# Interface mutations in a minibinder against NusB

The target is the transcription antitermination protein NusB from *Geotoga petraea*. The binding site is a mostly helical surface that mixes aromatic and charged side chains, and a 66-residue minibinder meets it with two helices.

Target sequence: MDISPVREFSFTILFQLNYRELNEEDIEFLIEENSKDAKLDQKSINQSKKYIQDLLSKREEIDNNIKKQLKNWKFERLGFVEKTSLRMGFYELEFKKNVPFKVAIDESIKLTKKYGEEKSIKFVNGLLDRFAKGIYSSNEG

Starting binder sequence: MSEEERERKIRLIKFLLKQSGVTIRLAERFINSGEFTEEDREEAIDSLEDAIEYLEMIRELVEELQ

Here is the predicted structure of the unmutated complex.
Amino acid sequence: MDISPVREFSFTILFQLNYRELNEEDIEFLIEENSKDAKLDQKSINQSKKYIQDLLSKREEIDNNIKKQLKNWKFERLGFVEKTSLRMGFYELEFKKNVPFKVAIDESIKLTKKYGEEKSIKFVNGLLDRFAKGIYSSNEG
Amino acid sequence: MSEEERERKIRLIKFLLKQSGVTIRLAERFINSGEFTEEDREEAIDSLEDAIEYLEMIRELVEELQ
């Protein structure tokens, strides 16, 4: 089972959540509404639910890490596609260590390519690369 | 405009149209809350503001289509 369909469905839900903190019931509503058109089996939908729930449980840390990489750019002025792709990429880079960092970056770039503008691809790639260098090339010492 | 750029814009328009519809239904869900708390009001407004922004993005994309 390819995790990419799980990422794409998760992208759709996280896109709708934007900056909001919805309770579990409201997130379930969004998942249900979006699943009507998705050609995903229930196992994949459940995987997306777990992915989304885990990401949201770490959202403040993820967003703070994105803010650190933005320097002079305002976080709240990110477009929906950039913000969502960055949240997913930063989440995977920091918390999904079993996923190779190149895969995490490539998957976020694929989502940005599919739904974003051409200029967004370079922007998202640059931030993800810089964050990954801080995590994977640094020995903390 | 290349055919690839045109197809990508149309795909994004369709995605945003779908997102708008779902987000409007989310706003309706908060409005139909049994107690309709201050939090429900804030969430309904946030949902409507997101939908408005999606529609503005759609309008701009449609204007750019060749």

All structures and outcomes described here are computed predictions, untested by experiment. Each variant is built on and compared with the parent, the best design so far, and every mutation is in the binder.

## Helix 1 near target Glu33

The first variant, Arg25Gln, replaces an arginine that forms a salt bridge with target Glu33. It is predicted to perform like the parent and is not kept. Gln25 lies against target Phe29 instead, which suggests that the salt bridge is dispensable in this design.

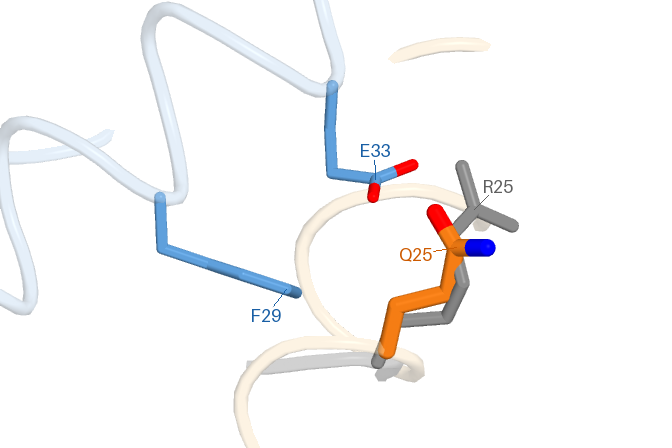
Arg25Gln beside target Phe29 and Glu33, with the old side chain in gray, the new one in orange and target residues in blue. These views use one predicted model apiece and draw its polar contacts as dashes; the text counts only contacts that most of the models share.

Leu12Ala+Arg25Tyr changes the same arginine and a leucine that only grazes target Tyr115. Predicted binding is far weaker. Ala12 still grazes Tyr115, while Tyr25 rests on target Phe29 and Glu33 without a salt bridge. A rigid ring may fit poorly here, although the shortened leucine could also be responsible.

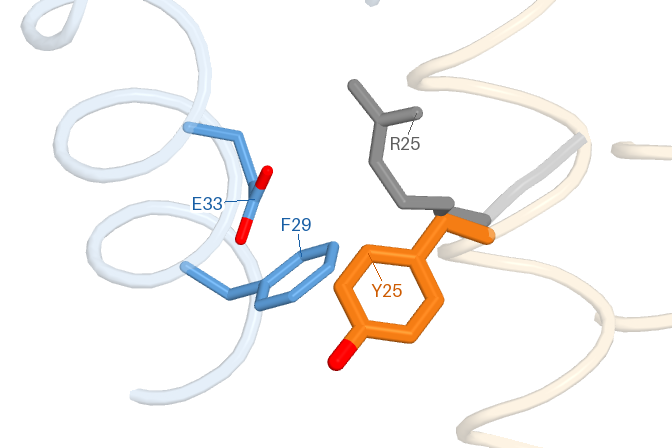
Arg25Tyr with target Phe29 and Glu33.

Val22Ile enlarges a side chain that sits against target Gln16 and Glu33. With it in place, modelled binding is about the same, and the parent stays. Ile22 touches target Glu33 and Asn34, and binder Arg11 loses its contacts with target Lys114. The extra carbon appears to fit without net benefit.

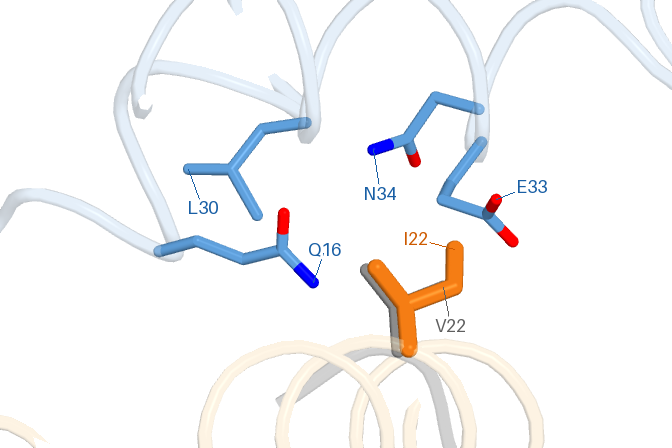
Val22Ile among target Gln16, Leu30, Glu33 and Asn34.

## Helix 2 at target Arg20

Glu43Asn replaces a glutamate that engages target Arg20 through a salt bridge and a hydrogen bond from the binder backbone. The substitution enhances predicted affinity, and this variant becomes the parent. Asn43 keeps only the backbone bond, but on helix 1, Thr23 and the backbone of Gln19 gain hydrogen bonds to target Gln16. A small change in how the binder sits may outweigh the lost charge pair.

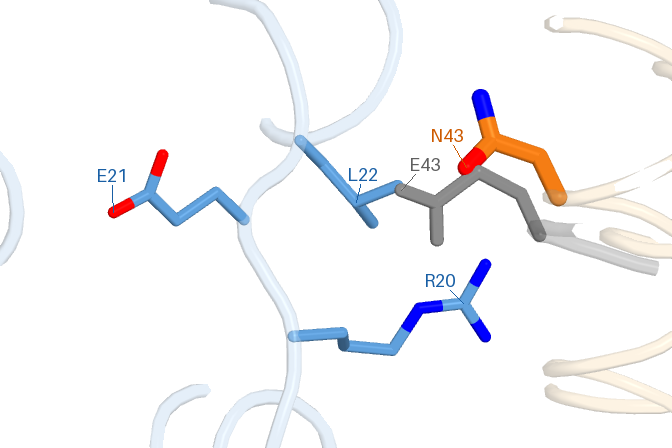
Glu43Asn near target Arg20, Glu21 and Leu22.

## Along the face of helix 1

Phe15Leu+Gln66Asn alters binder Phe15, which nestles among target Phe11, Thr12, Phe15 and Tyr115, and a terminal glutamine with no lasting target contact. The prediction classes this variant as affinity-reducing. Leu15 keeps its place in the pocket but misses Phe11, and Asn66 stays free of the target. Binder Asn43 also loses its bond to target Arg20. Less complete filling of the pocket is a plausible cause, though neither mutation is tested alone.

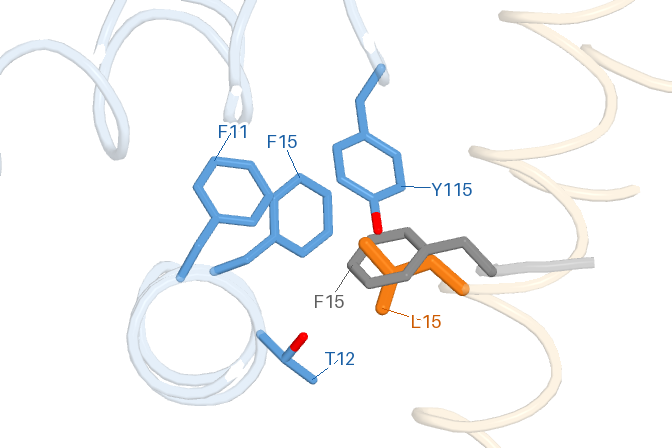
Phe15Leu among target Phe11, Thr12, Phe15 and Tyr115.

Phe15Asn exchanges the same pocket phenylalanine for a small amide. The mutation severely compromises predicted affinity. Asn15 reaches only target Tyr115, and binder Thr23 loses its hydrogen bond to target Gln16. Asparagine is probably too short and too polar for these largely aromatic surroundings.

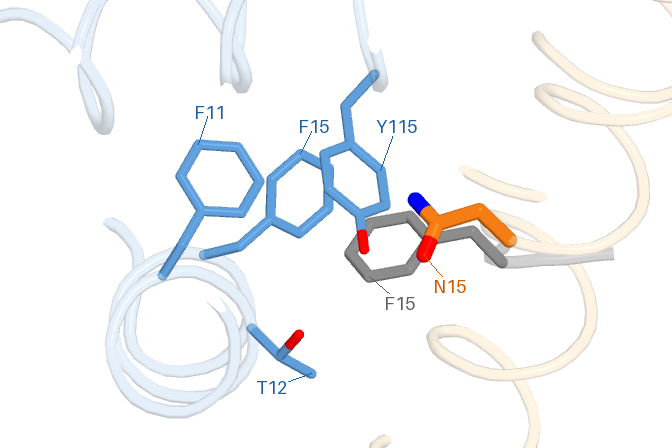
Phe15Asn with target Phe11, Thr12, Phe15 and Tyr115.

Arg25Lys+Phe30Val changes the arginine paired with target Glu33 and a phenylalanine lying against target Leu22 and Asp26. The variant is predicted to underperform the parent. Lys25 preserves the salt bridge and touches target Phe29, whereas Val30 makes no persistent contact. Loss of the ring is the likelier cause, but the two effects are not separated.

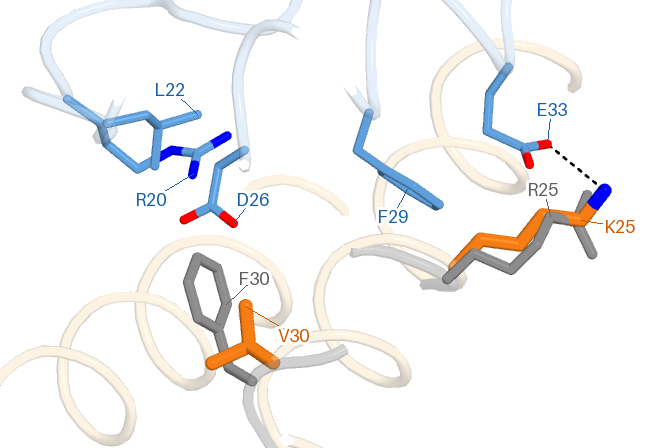
Arg25Lys+Phe30Val with target Arg20, Leu22, Asp26, Phe29 and Glu33.

Phe15Val+Ser47Gly replaces the pocket phenylalanine and a helix 2 serine that hydrogen-bonds to target Arg20. Computed binding is much weaker. Val15 touches only target Tyr115, and Gly47 loses the bond to Arg20. Both changes may contribute, and glycine also tends to destabilize helices.

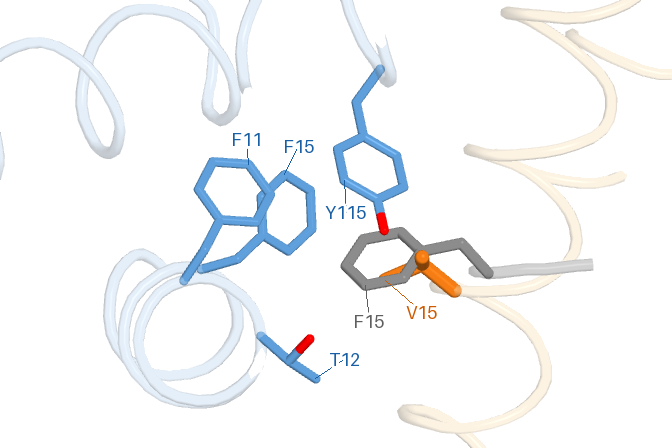
Phe15Val beside target Phe11, Thr12, Phe15 and Tyr115.

Gln19Asn+Leu26Val shortens two side chains. Gln19 lies against target Phe15 and hydrogen-bonds to target Gln16 and the Thr12 backbone, while Leu26 rests on target Phe29. With both mutations in place, predicted binding is far weaker than the parent's. Asn19 keeps a bond to Gln16 but none to Thr12, and binder Thr23 lets go of Gln16. Val26 still meets Phe29 and adds target Leu30, so the thinner hydrogen-bond network seems the more likely explanation.

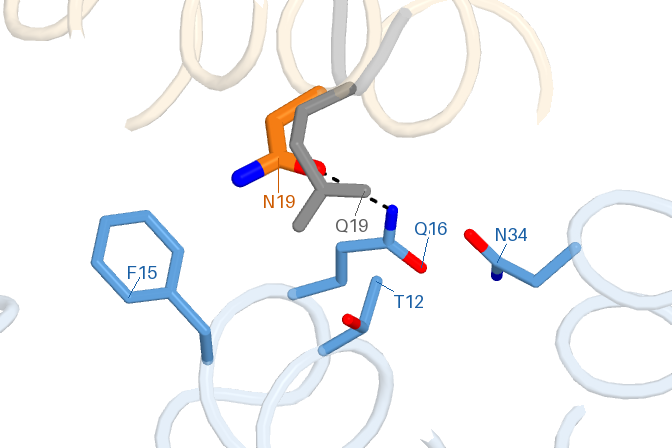
Gln19Asn among target Thr12, Phe15, Gln16 and Asn34.

Phe15Trp+Leu26Tyr enlarges both the pocket residue and the leucine on target Phe29. These substitutions reduce predicted affinity. Trp15 retains the phenylalanine's partners, and Tyr26 adds contacts with target Arg20 and Asp26, including a hydrogen bond to the latter. However, binder Arg11 and Gln19 lose their bonds to the target backbone, which suggests that the added bulk displaces other parts of the helix.

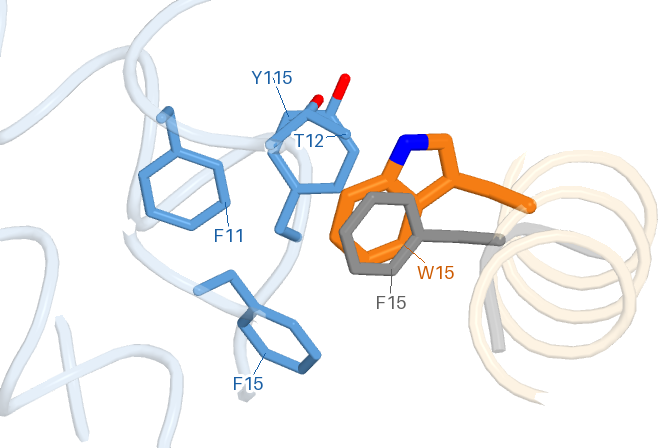
Phe15Trp with target Phe11, Thr12, Phe15 and Tyr115.

## Helix 2 around target Tyr19 and Arg20

Ser47Trp puts a large ring in place of the serine bonded to target Arg20. The prediction classes it as strongly affinity-reducing. Trp47 lies against target Arg20 and Leu22, but the serine's hydrogen bond is gone, binder Asn43 loses its bond to Arg20, and binder Phe30 leaves Leu22. The position appears to suit a small polar side chain.

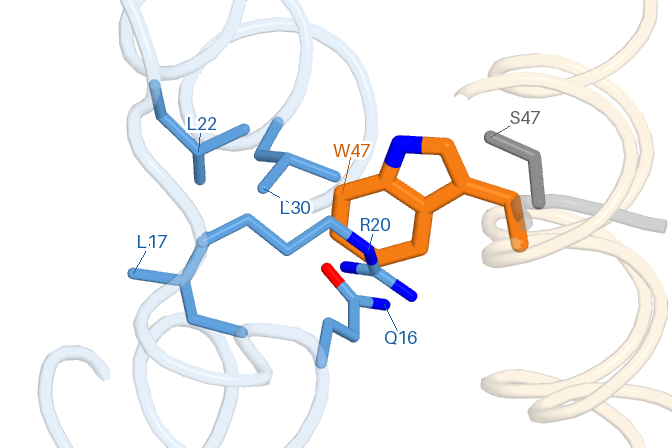
Ser47Trp near target Gln16, Leu17, Arg20, Leu22 and Leu30.

Tyr54Val removes a ring that touches target Phe15 and Phe80. The mutation leaves predicted affinity essentially intact and is not carried forward. Val54 and binder Asp50 both come into contact with target Tyr19, which may offset the lost aromatic packing.

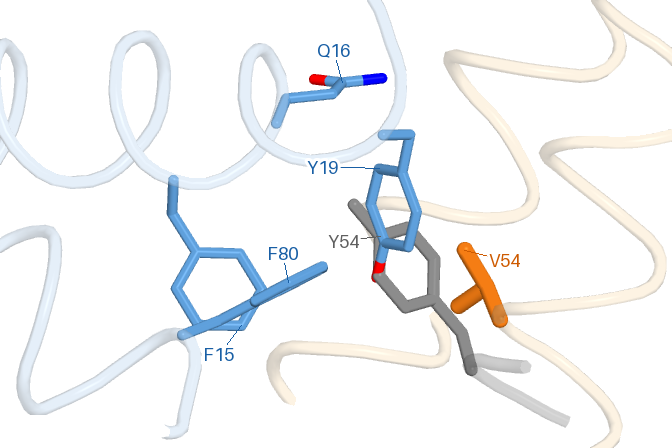
Tyr54Val with target Phe15, Gln16, Tyr19 and Phe80.

## Helix 1 along the target's acidic residues

Lys18Ser+Leu26Gln replaces a lysine that forms a salt bridge with target Asp37 and the leucine on target Phe29. The variant is predicted to underperform the parent by a wide margin. Ser18 has no stable partner on the target, while Gln26 remains on Phe29. The lost charge pair, the more polar side chain against an aromatic ring, or both could account for the drop.

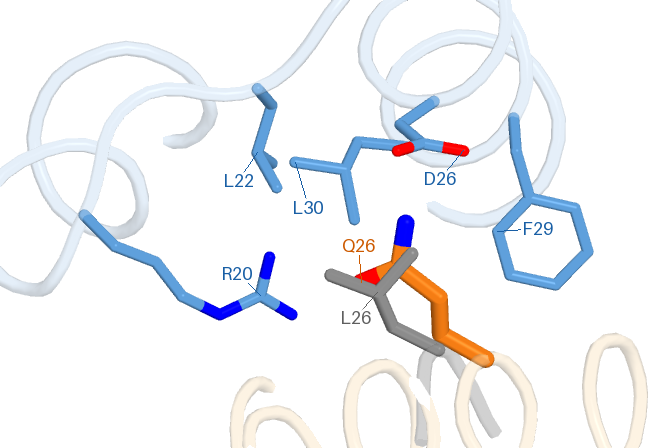
Leu26Gln among target Arg20, Leu22, Asp26, Phe29 and Leu30.

Lys18Arg+Arg29Tyr changes the same lysine and an arginine that pairs with target Asp26 and leans on target Phe29. Predicted binding is about the same, so the parent is retained. Arg18 only brushes Asp37, while Tyr29 hydrogen-bonds to Asp26 and lies against both it and Phe29. Either the two salt bridges matter little or the new contacts compensate for them.

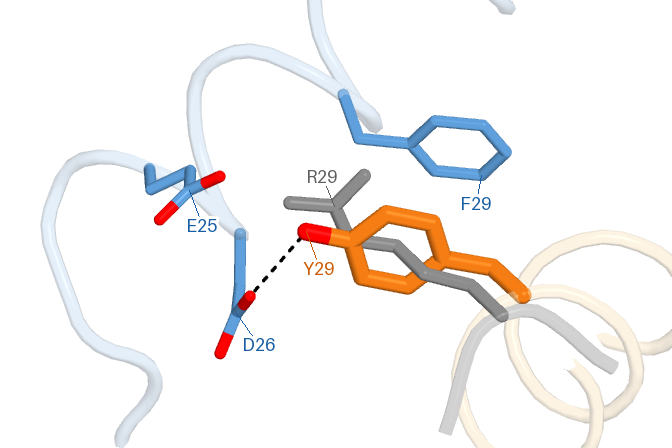
Arg29Tyr beside target Glu25, Asp26 and Phe29.

## Both helices against the target's aromatic residues

Phe15Leu+Met57Asp changes the pocket phenylalanine and a helix 2 methionine that rests on target Phe80. With both in place, predicted binding is stronger, and the variant becomes the parent. Asp57 hydrogen-bonds to target Tyr19. Leu15 again misses target Phe11, while binder Arg11, Leu12 and Leu16 gain contacts with target Tyr115, Phe15 and Tyr19, respectively. Because Phe15Leu fares worse when paired with Gln66Asn, the new interactions at Tyr19 plausibly explain the gain, but Met57Asp is not tested alone.

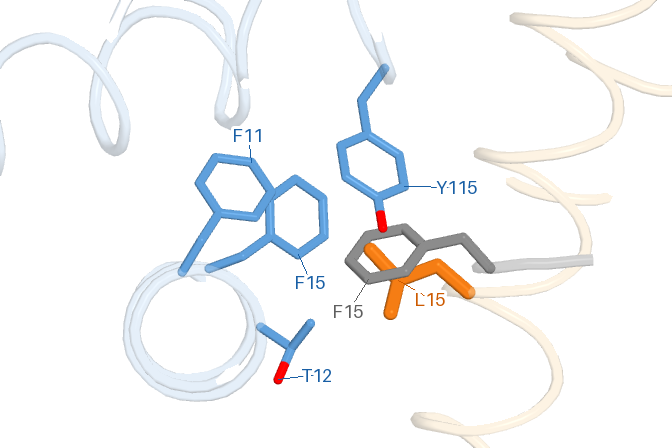
Phe15Leu with target Phe11, Thr12, Phe15 and Tyr115.

Arg25His replaces an arginine that now lies on target Phe29 as well as pairing with target Glu33. The substitution sharply reduces predicted affinity. His25 stays on Phe29 and hydrogen-bonds to Glu33, but neighboring binder Leu26 loses target Leu22 and Asp26. Since uncharged glutamine is tolerated in the starting design, the ring's shape may matter more than the lost charge.

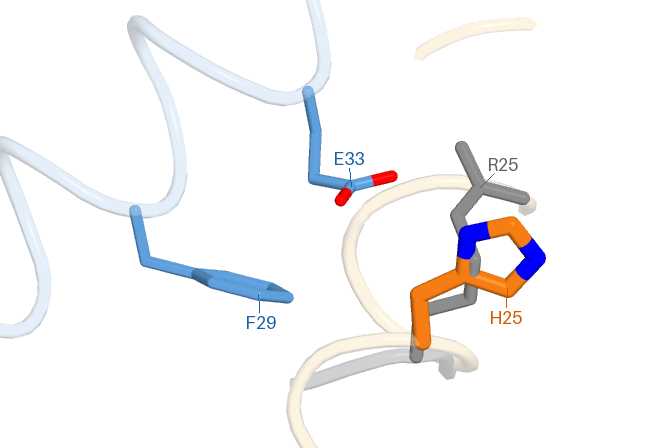
Arg25His beside target Phe29 and Glu33.

Glu53Gln neutralizes a glutamate that sits against target Tyr19. The prediction classes it as affinity-neutral, and it is not kept. Gln53 makes the same contact, which suggests that this packing does not depend on charge.

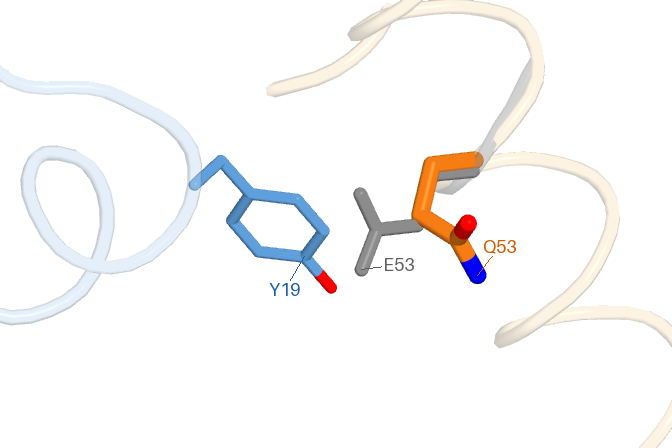
Glu53Gln next to target Tyr19.

Leu15Val shortens the leucine that contacts target Thr12, Phe15 and Tyr115. The mutation greatly compromises predicted affinity. Val15 reaches only Tyr115, and binder Glu4 comes close to the like-charged target Glu118. Valine, like asparagine, seems too short to span the pocket, so hydrophobicity alone is probably insufficient.

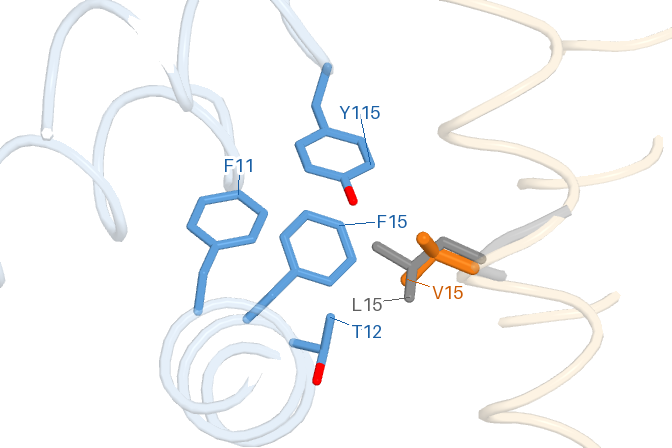
Leu15Val among target Phe11, Thr12, Phe15 and Tyr115.

## The complete interface

The best design is Phe15Leu+Glu43Asn+Met57Asp, which is predicted to bind far better than the starting design and has a confidently modelled interface.

Final binder sequence: MSEEERERKIRLIKLLLKQSGVTIRLAERFINSGEFTEEDRENAIDSLEDAIEYLEDIRELVEELQ

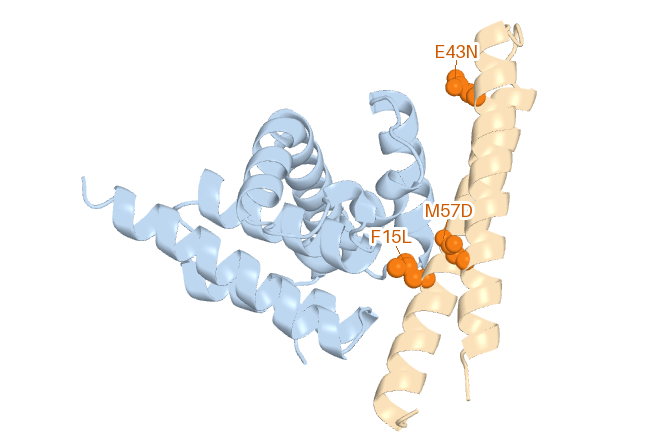
The final complex, with the target in pale blue, the binder in pale orange and the side chains that differ from the start as orange spheres.

On binder helix 1, the predictions favor a hydrophobic residue at position 15 that is long enough to reach target Thr12, Phe15 and Tyr115. Phenylalanine serves, as does leucine when accompanied by Asp57. Position 25 appears to suit a flexible side chain, such as arginine or glutamine, near target Phe29 and Glu33. Paired mutations give more tentative support to keeping Gln19 for its hydrogen bonds to target Thr12 and Gln16, Leu26 and Phe30 for packing, and a long basic residue at position 18 near target Asp37.

On binder helix 2, the predictions favor compact polar side chains: asparagine over glutamate at position 43, serine at 47 to bond with target Arg20 and, alongside Leu15, aspartate at 57 to bond with target Tyr19. Binder positions 22, 29, 53 and 54 tolerate the replacements tried.

The clearest choices to avoid are short side chains at binder position 15, histidine and possibly other rings at 25, and tryptophan at 47. Added bulk deserves particular caution, because in these models the contacts it creates often come with losses elsewhere in the interface.